Interviewer: What is the target, and where does the binder sit on it?

Designer: It is a DUF982 domain-containing protein. The binder, a nanobody, is modelled against a mostly helical site with some neighbouring loop residues. Every structure and binding outcome discussed here is computed, not measured.

Interviewer: The target sequence is: MMKRDPFDPKDLILESYRIEGITEGECRSIFLDWALSLPDSEDTQGAVAKLLGLYAAENPDHPMTKVLSEAQQAAARPKRRGGWRSRPRDLQ

The starting nanobody is: QLQLVESGGGLVQAGGSLRLSCTASGSTYYMGWFRQGPGKEREFVAVISVSEGFTYYVDSVKGRFTISRDNAKNTLYLQMNSLKSEDTAVYYCAAVSLDDGFNAYWGKGTRVTVSS

A model of the two together, with the target as the first chain:
């Protein structure tokens, strides 16, 4: 009945929001499984942004929203973050 | 493209131990292990977040399996103790890459057979 979105092909992220009492650990395992489920043609970074667009406003404190937000921040880490001459600081 | 190379699989008697290894060719965000038993779907085993060291395991392996990482060697480990016949599967390393836009990759798998 429900059509699968191409950026959530097994409804893994959708179902994580429907499970009462889901933990951060369970959400992290689901995130990895979800990332592996994406076809090679899908942009994982873009899919995270789309999923946050679907779920974050209605679920701001949900553990999966935290996991997705952390992934989005990690993916954007080489970008400038309010810095003027910002460079990646991974050599620390 | 992130490359993942597993090793350490083999035949072991029930109650025995094996250690699986997986070396990654680049920077990773998450690394983990999945397995696929004969005639079964792939199932999650364990995950580690590389930067934070957070770990999580499926209930069926808690207390028996330990996931860990050697950052200097860019190598993921799965220490498997008290093996059971139900642990027989192809074990796949999986990772989310930091180097190419957060894409996820599988290894080729390493076969573990637990004889009773």
């Amino acid at each position: 009945m429900m059509k699968r979105d191409p950026f959530d092909p097994k409804d893994l992220i959708l179902e994580s929001y429907r499970i009462e009492g889901i933990t951060e650990g369970e959400c992290r395992s689901i995130f990895l499984d979800w990332a592996l489920s994406l076809p090679d043609s899908e942009d994982t970074q873009g899919a995270v942004a789309k999923l946050l667009g679907l779920y974050a406003a209605e679920n701001p404190d949900h553990p999966m929203t935290k996991v997705l937000s952390e992934a989005q921040q990690a993916a954007a880490r080489p970008k400038r973050r309010g810095g003027w001459r910002s460079r990646p600081r991974d050599l620390q | 493209q992130l490359q993942l190379v597993e090793s350490g699989g083999g035949l072991v008697q029930a109650g025995g131990s094996l250690r699986l290894s997986c070396t990654a060719s680049g920077s990773t965000y998450y690394m983990g292990w999945f397995r696929q038993g004969p005639g079964k779907e792939r199932e999650f085993v364990a995950v580690i977040s590389v930067s934070e060291g957070f770990t999580y395991y499926v209930d069926s392996v808690k207390g028996r399996f330990t996931i860990s990482r050697d950052n200097a060697k860019n190598t993921l480990y799965l220490q498997m103790n008290s093996l059971k016949s139900e642990d027989t599967a192809v074990y796949y390393c999986a990772a989310v890459s930091l180097d190419d836009g957060f894409n996820a990759y599988w290894g080729k798998g390493t076969r573990v057979t637990v004889s009773s």

How do we compare variants?

Designer: Each makes one change to the template, meaning the best design so far. Numbering runs sequentially along each chain and follows no antibody scheme.

Interviewer: Suppose someone swaps in Y29S. Is that an upgrade?

Designer: No, a predicted downgrade. The binder's Tyr29 rests against target Ala71 and Ala74, and the serine variant has no reliable placement. Alanines offer a shallow nonpolar surface, which a broad ring probably covers better than a small polar side chain can.

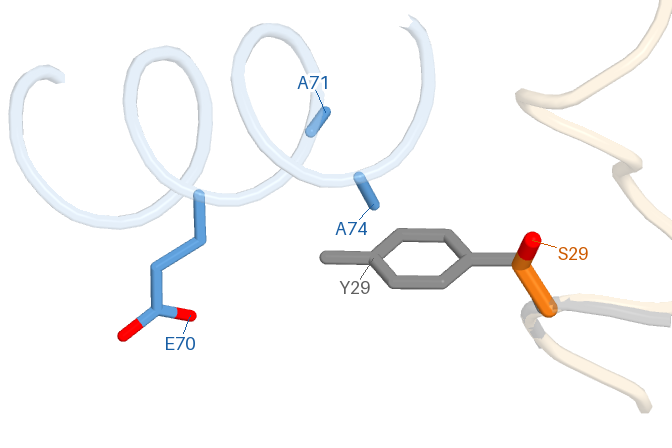
Y29S laid onto the template's pose near target Glu70, Ala71 and Ala74, with the old side chain gray, the new one orange and target residues blue. These views use one predicted model apiece and draw its polar contacts as dashes; the description keeps to bonds found in a majority of the models.

Interviewer: What happens to binding with V96W?

Designer: It is predicted to fall sharply. The binder's Val96 only grazes target Leu32 and Ala35, and with tryptophan the binding arrangement is uncertain. Light contact need not mean there is room for a much larger residue.

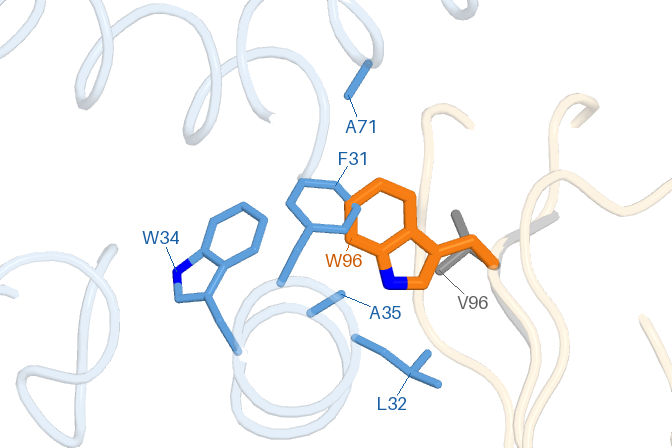
V96W laid onto the template's pose near target Phe31, Leu32, Trp34, Ala35 and Ala71.

Interviewer: What is your verdict on Y56L?

Designer: Unfavourable; computed binding goes down. The binder's Tyr56 lies against target Gly25 and Glu26, while leucine yields no dependable pose. Glycine leaves the helix backbone exposed, which may suit a flat ring better than a branched chain.

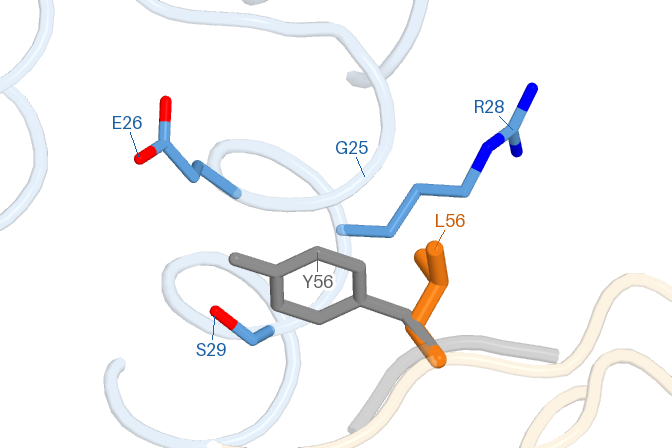
Y56L laid onto the template's pose near target Gly25, Glu26, Arg28 and Ser29.

Interviewer: Would Y56N be an upgrade?

Designer: No, it is modelled as a downgrade. Asparagine keeps the contact with target Gly25 but loses Glu26. Its amide is flat and polar, yet apparently too short to cover the same surface.

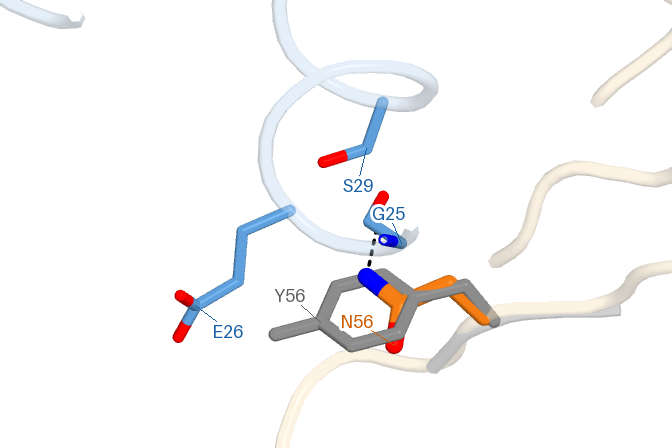
Y56N beside target Gly25, Glu26 and Ser29.

Interviewer: And if Y56A goes in?

Designer: Predicted binding decreases. Alanine also touches target Gly25 without reaching Glu26. With nonpolar, polar and small replacements all behind tyrosine, the ring's size and shape seem to be what matters.

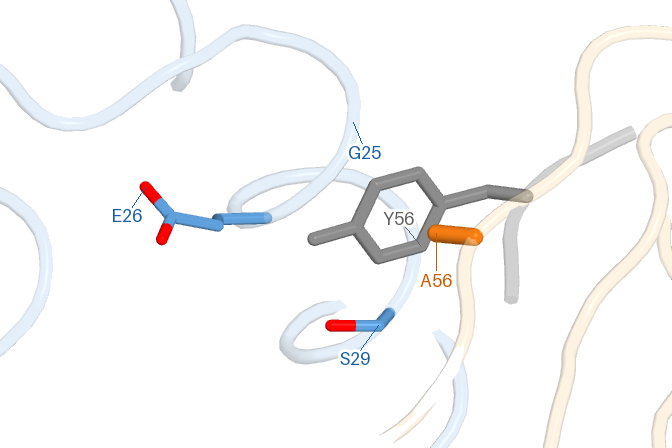
Y56A beside target Gly25, Glu26 and Ser29.

Interviewer: How do you judge Y30W?

Designer: Unfavourable; modelled binding drops. The binder's Tyr30 hydrogen-bonds to target Arg28 and nestles against both Arg28 and Phe31. The tryptophan variant cannot be placed with confidence. It is still aromatic, but the larger ring and missing hydroxyl plausibly spoil that fit.

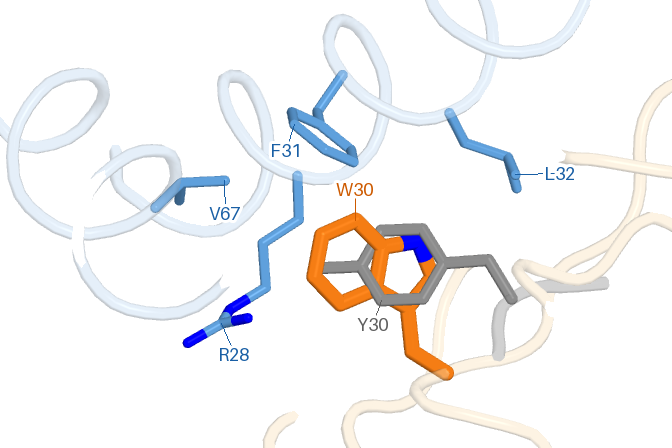
Y30W with target Arg28, Phe31, Leu32 and Val67.

Interviewer: Suppose it is Y30R instead. An upgrade?

Designer: No, a large predicted downgrade. No trustworthy arrangement replaces tyrosine's contacts with target Arg28 and Phe31. A likely reason is that arginine gives up the ring while bringing a positive charge close to another.

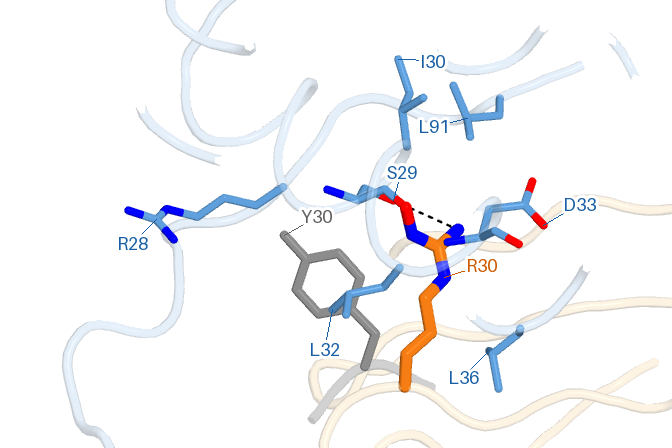
Y30R with target residues including Arg28, Ser29, Leu32 and Asp33.

Interviewer: What does F102Y do to binding?

Designer: Binding is expected to decrease. The binder's Phe102 sits among target Phe31, Thr44, Ala71, Ala74 and Ala75, a largely nonpolar patch. Tyrosine's placement is uncertain, but its hydroxyl may be costly to accommodate there, since burying a polar group means stripping away its water.

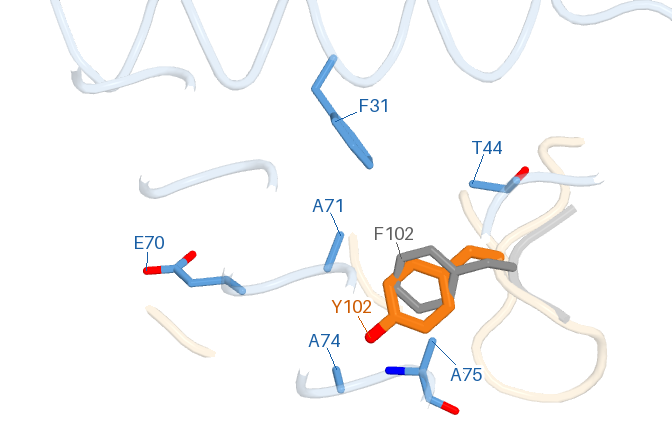
F102Y with target Phe31, Thr44, Glu70, Ala71, Ala74 and Ala75.

Interviewer: And your verdict on F102V?

Designer: Neutral; predicted binding is about flat, so the template stays. Valine keeps target Thr44 and adds Gln45, but loses the ring's other contacts. Meanwhile the binder's Val96 meets target Phe31, and its Leu98 meets target Ala74 and Ala75. Those neighbours seem to make up for the smaller side chain.

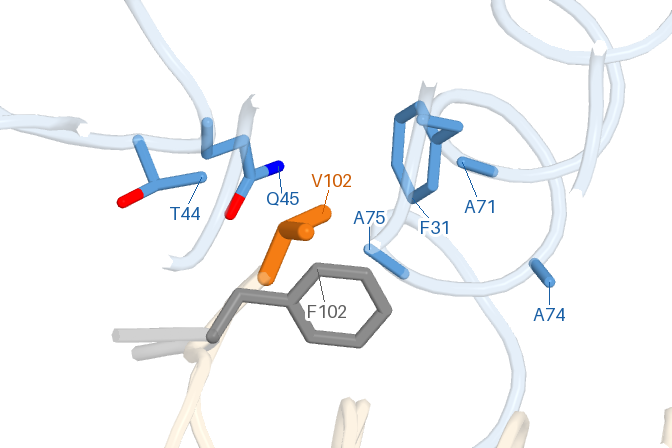
F102V with target Phe31, Thr44, Gln45, Ala71, Ala74 and Ala75.

Interviewer: Would swapping in Y29K be an upgrade?

Designer: No, a computed downgrade. Tyrosine covers target Ala71 and Ala74, whereas lysine gives no settled pose. Lysine has the length that serine lacks, but it is flexible and charged, so both results suggest that this patch prefers a ring.

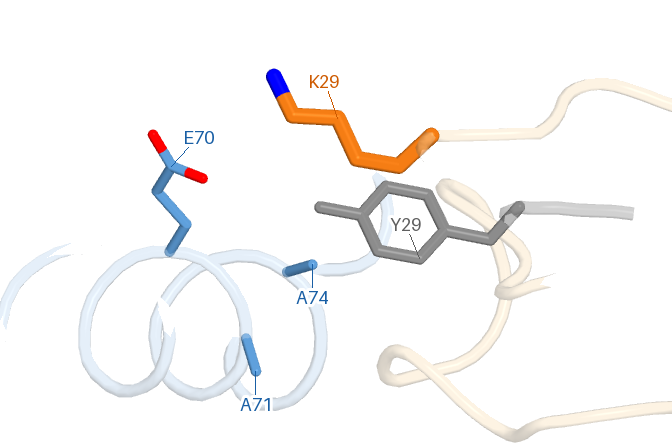
Y29K near target Glu70, Ala71 and Ala74.

Interviewer: What happens when N103K is introduced?

Designer: Predicted binding increases, and this variant becomes the template. The binder's Asn103 hydrogen-bonds to target Thr44; lysine bonds instead to the backbone of target Asp40. The pose shifts, and the binder's Tyr29 gains a hydrogen bond to the backbone of target Ala71. A long, positive side chain plausibly suits this acidic loop, though the benefit may also come through the shift.

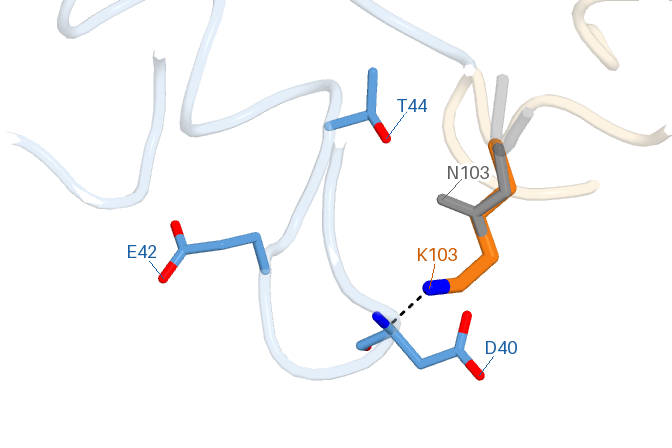
N103K near target Asp40, Glu42 and Thr44.

Interviewer: What verdict does G32Y get on that template?

Designer: Strongly unfavourable; predicted binding goes far down. The binder's Gly32 just brushes target Leu32, and the tyrosine variant has no credible placement. Having no side chain here probably lets the target helix come close.

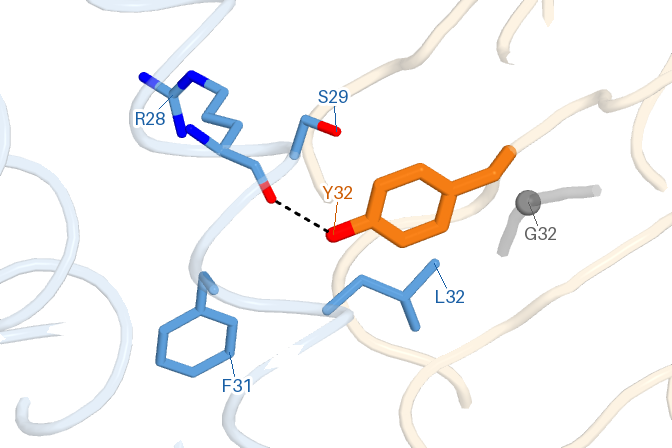
G32Y with target Arg28, Ser29, Phe31 and Leu32.

Interviewer: Suppose V96W goes in with Lys103 present. Is it an upgrade?

Designer: No, a large predicted downgrade again. Where valine skims target Leu32 and Ala35, tryptophan presses against Phe31, Ala35 and Ala71. But the pose moves, and the binder's Tyr29 loses its hydrogen bond to target Ala71 and its packing against Ala71 and Ala74. The bulky ring seems to gain its contacts at Tyr29's expense.

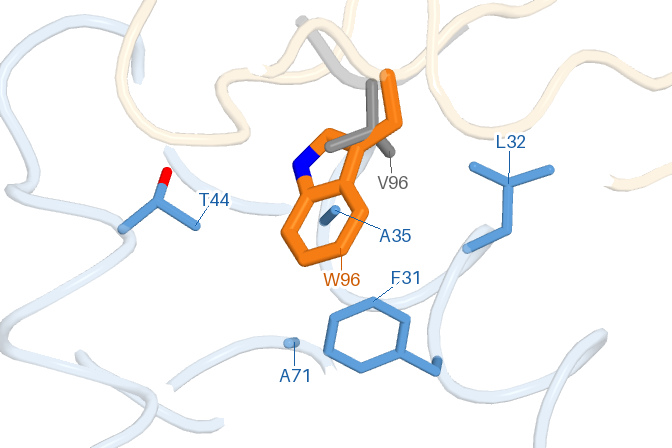
V96W with target Phe31, Leu32, Ala35, Thr44 and Ala71.

Interviewer: What happens with F102Y on this template?

Designer: Computed binding decreases. Tyrosine trades target Phe31 for Gln45 and keeps the other packing partners. Its backbone hydrogen-bonds to target Thr44, and it also bonds to the backbone of target Ala75. The binder's Lys103 exchanges its bond to the backbone of target Asp40 for a salt bridge with that residue. These contacts do not readily explain the decline, though new polar bonds do not always repay the cost of shedding water.

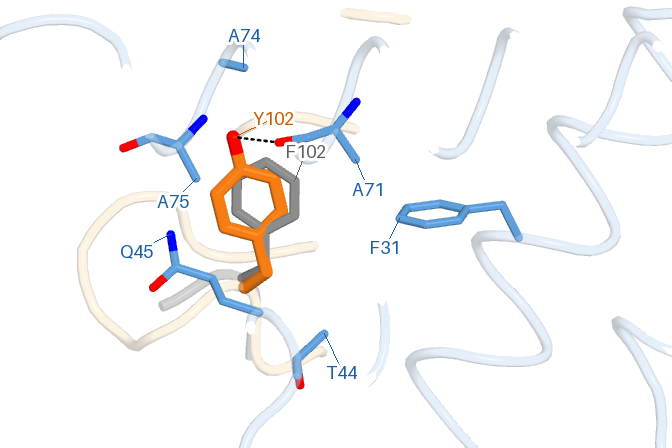
F102Y with target Phe31, Thr44, Gln45, Ala71, Ala74 and Ala75.

Interviewer: How do you rate F102L?

Designer: Highly favourable; predicted binding goes up a great deal, and Leu102 joins Lys103 in the template. Leucine keeps target Thr44, Ala71 and Ala75 while releasing Phe31 and Ala74. The binder's Leu98 takes over target Ala74, and its Tyr29 adds a hydrogen bond to the backbone of target Glu70. Leucine may be small enough to let its neighbours settle, yet long enough to hold contacts that valine misses on the earlier template.

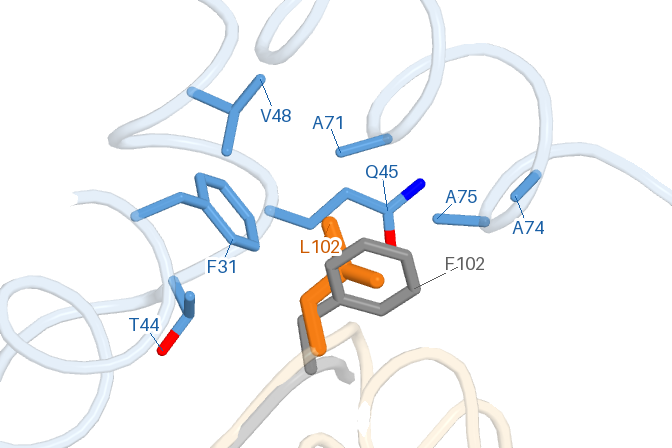
F102L with target Phe31, Thr44, Gln45, Val48, Ala71, Ala74 and Ala75.

Interviewer: Would S49L be an upgrade?

Designer: Yes, a predicted upgrade, and it is carried forward. The binder's Ser49 has no consistent target contact, while leucine lightly touches target Arg28. The binder's Glu52 also no longer lies close to target Glu70. Less repulsion between those negative charges could help, but the faint new contact explains little by itself.

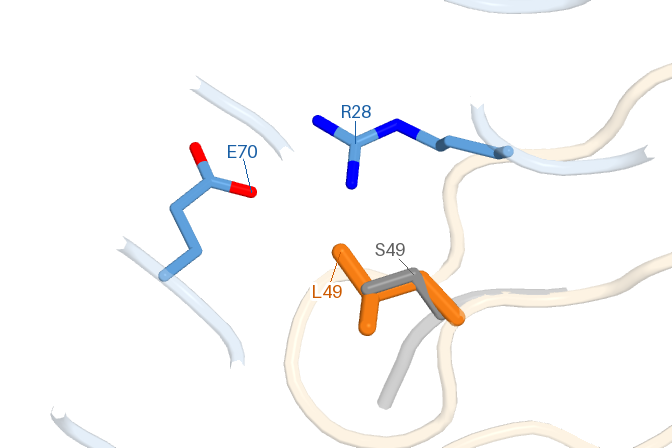
S49L with target Arg28 and Glu70.

Interviewer: Which design comes out best overall?

Designer: The one combining S49L, F102L and N103K. It is predicted to bind far better than the start, and its interface is modelled with confidence. Its sequence is: QLQLVESGGGLVQAGGSLRLSCTASGSTYYMGWFRQGPGKEREFVAVILVSEGFTYYVDSVKGRFTISRDNAKNTLYLQMNSLKSEDTAVYYCAAVSLDDGLKAYWGKGTRVTVSS

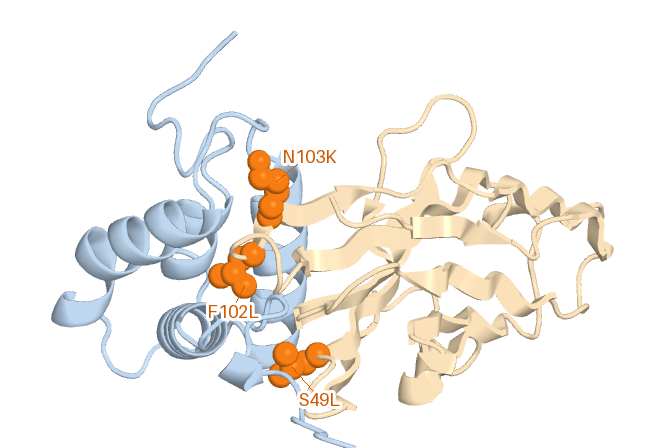
The whole final complex, with the target pale blue, the binder pale orange and the side chains changed by S49L, F102L and N103K as orange spheres.

Interviewer: So what does this target want from a binder?

Designer: The predictions favour tyrosine at three binder positions: 29 over target Ala71 and Ala74, 30 against Arg28 and Phe31, and 56 across Gly25 and Glu26. They favour a medium-sized nonpolar leucine at 102, a lysine at 103 that reaches the target's Asp40 loop, and leucine over serine at 49, for less clear reasons.

The binder's Phe34, Val47, Ala94, Ala104 and Trp106 together cover the target's nonpolar Leu32, Ala35 and Leu36, with binder Phe44 and Phe54 further along that helix. The binder's Gly101 bonds backbone to backbone with target Gln45. No variant tests these positions, so their importance is inferred from the structure alone.

The predictions argue against bulky rings at binder positions 32 and 96, tyrosine at 102, and replacing those three tyrosines, above all with arginine at 30. They favour side chains that fit while leaving their neighbours' contacts intact, even over ones that touch more of the target.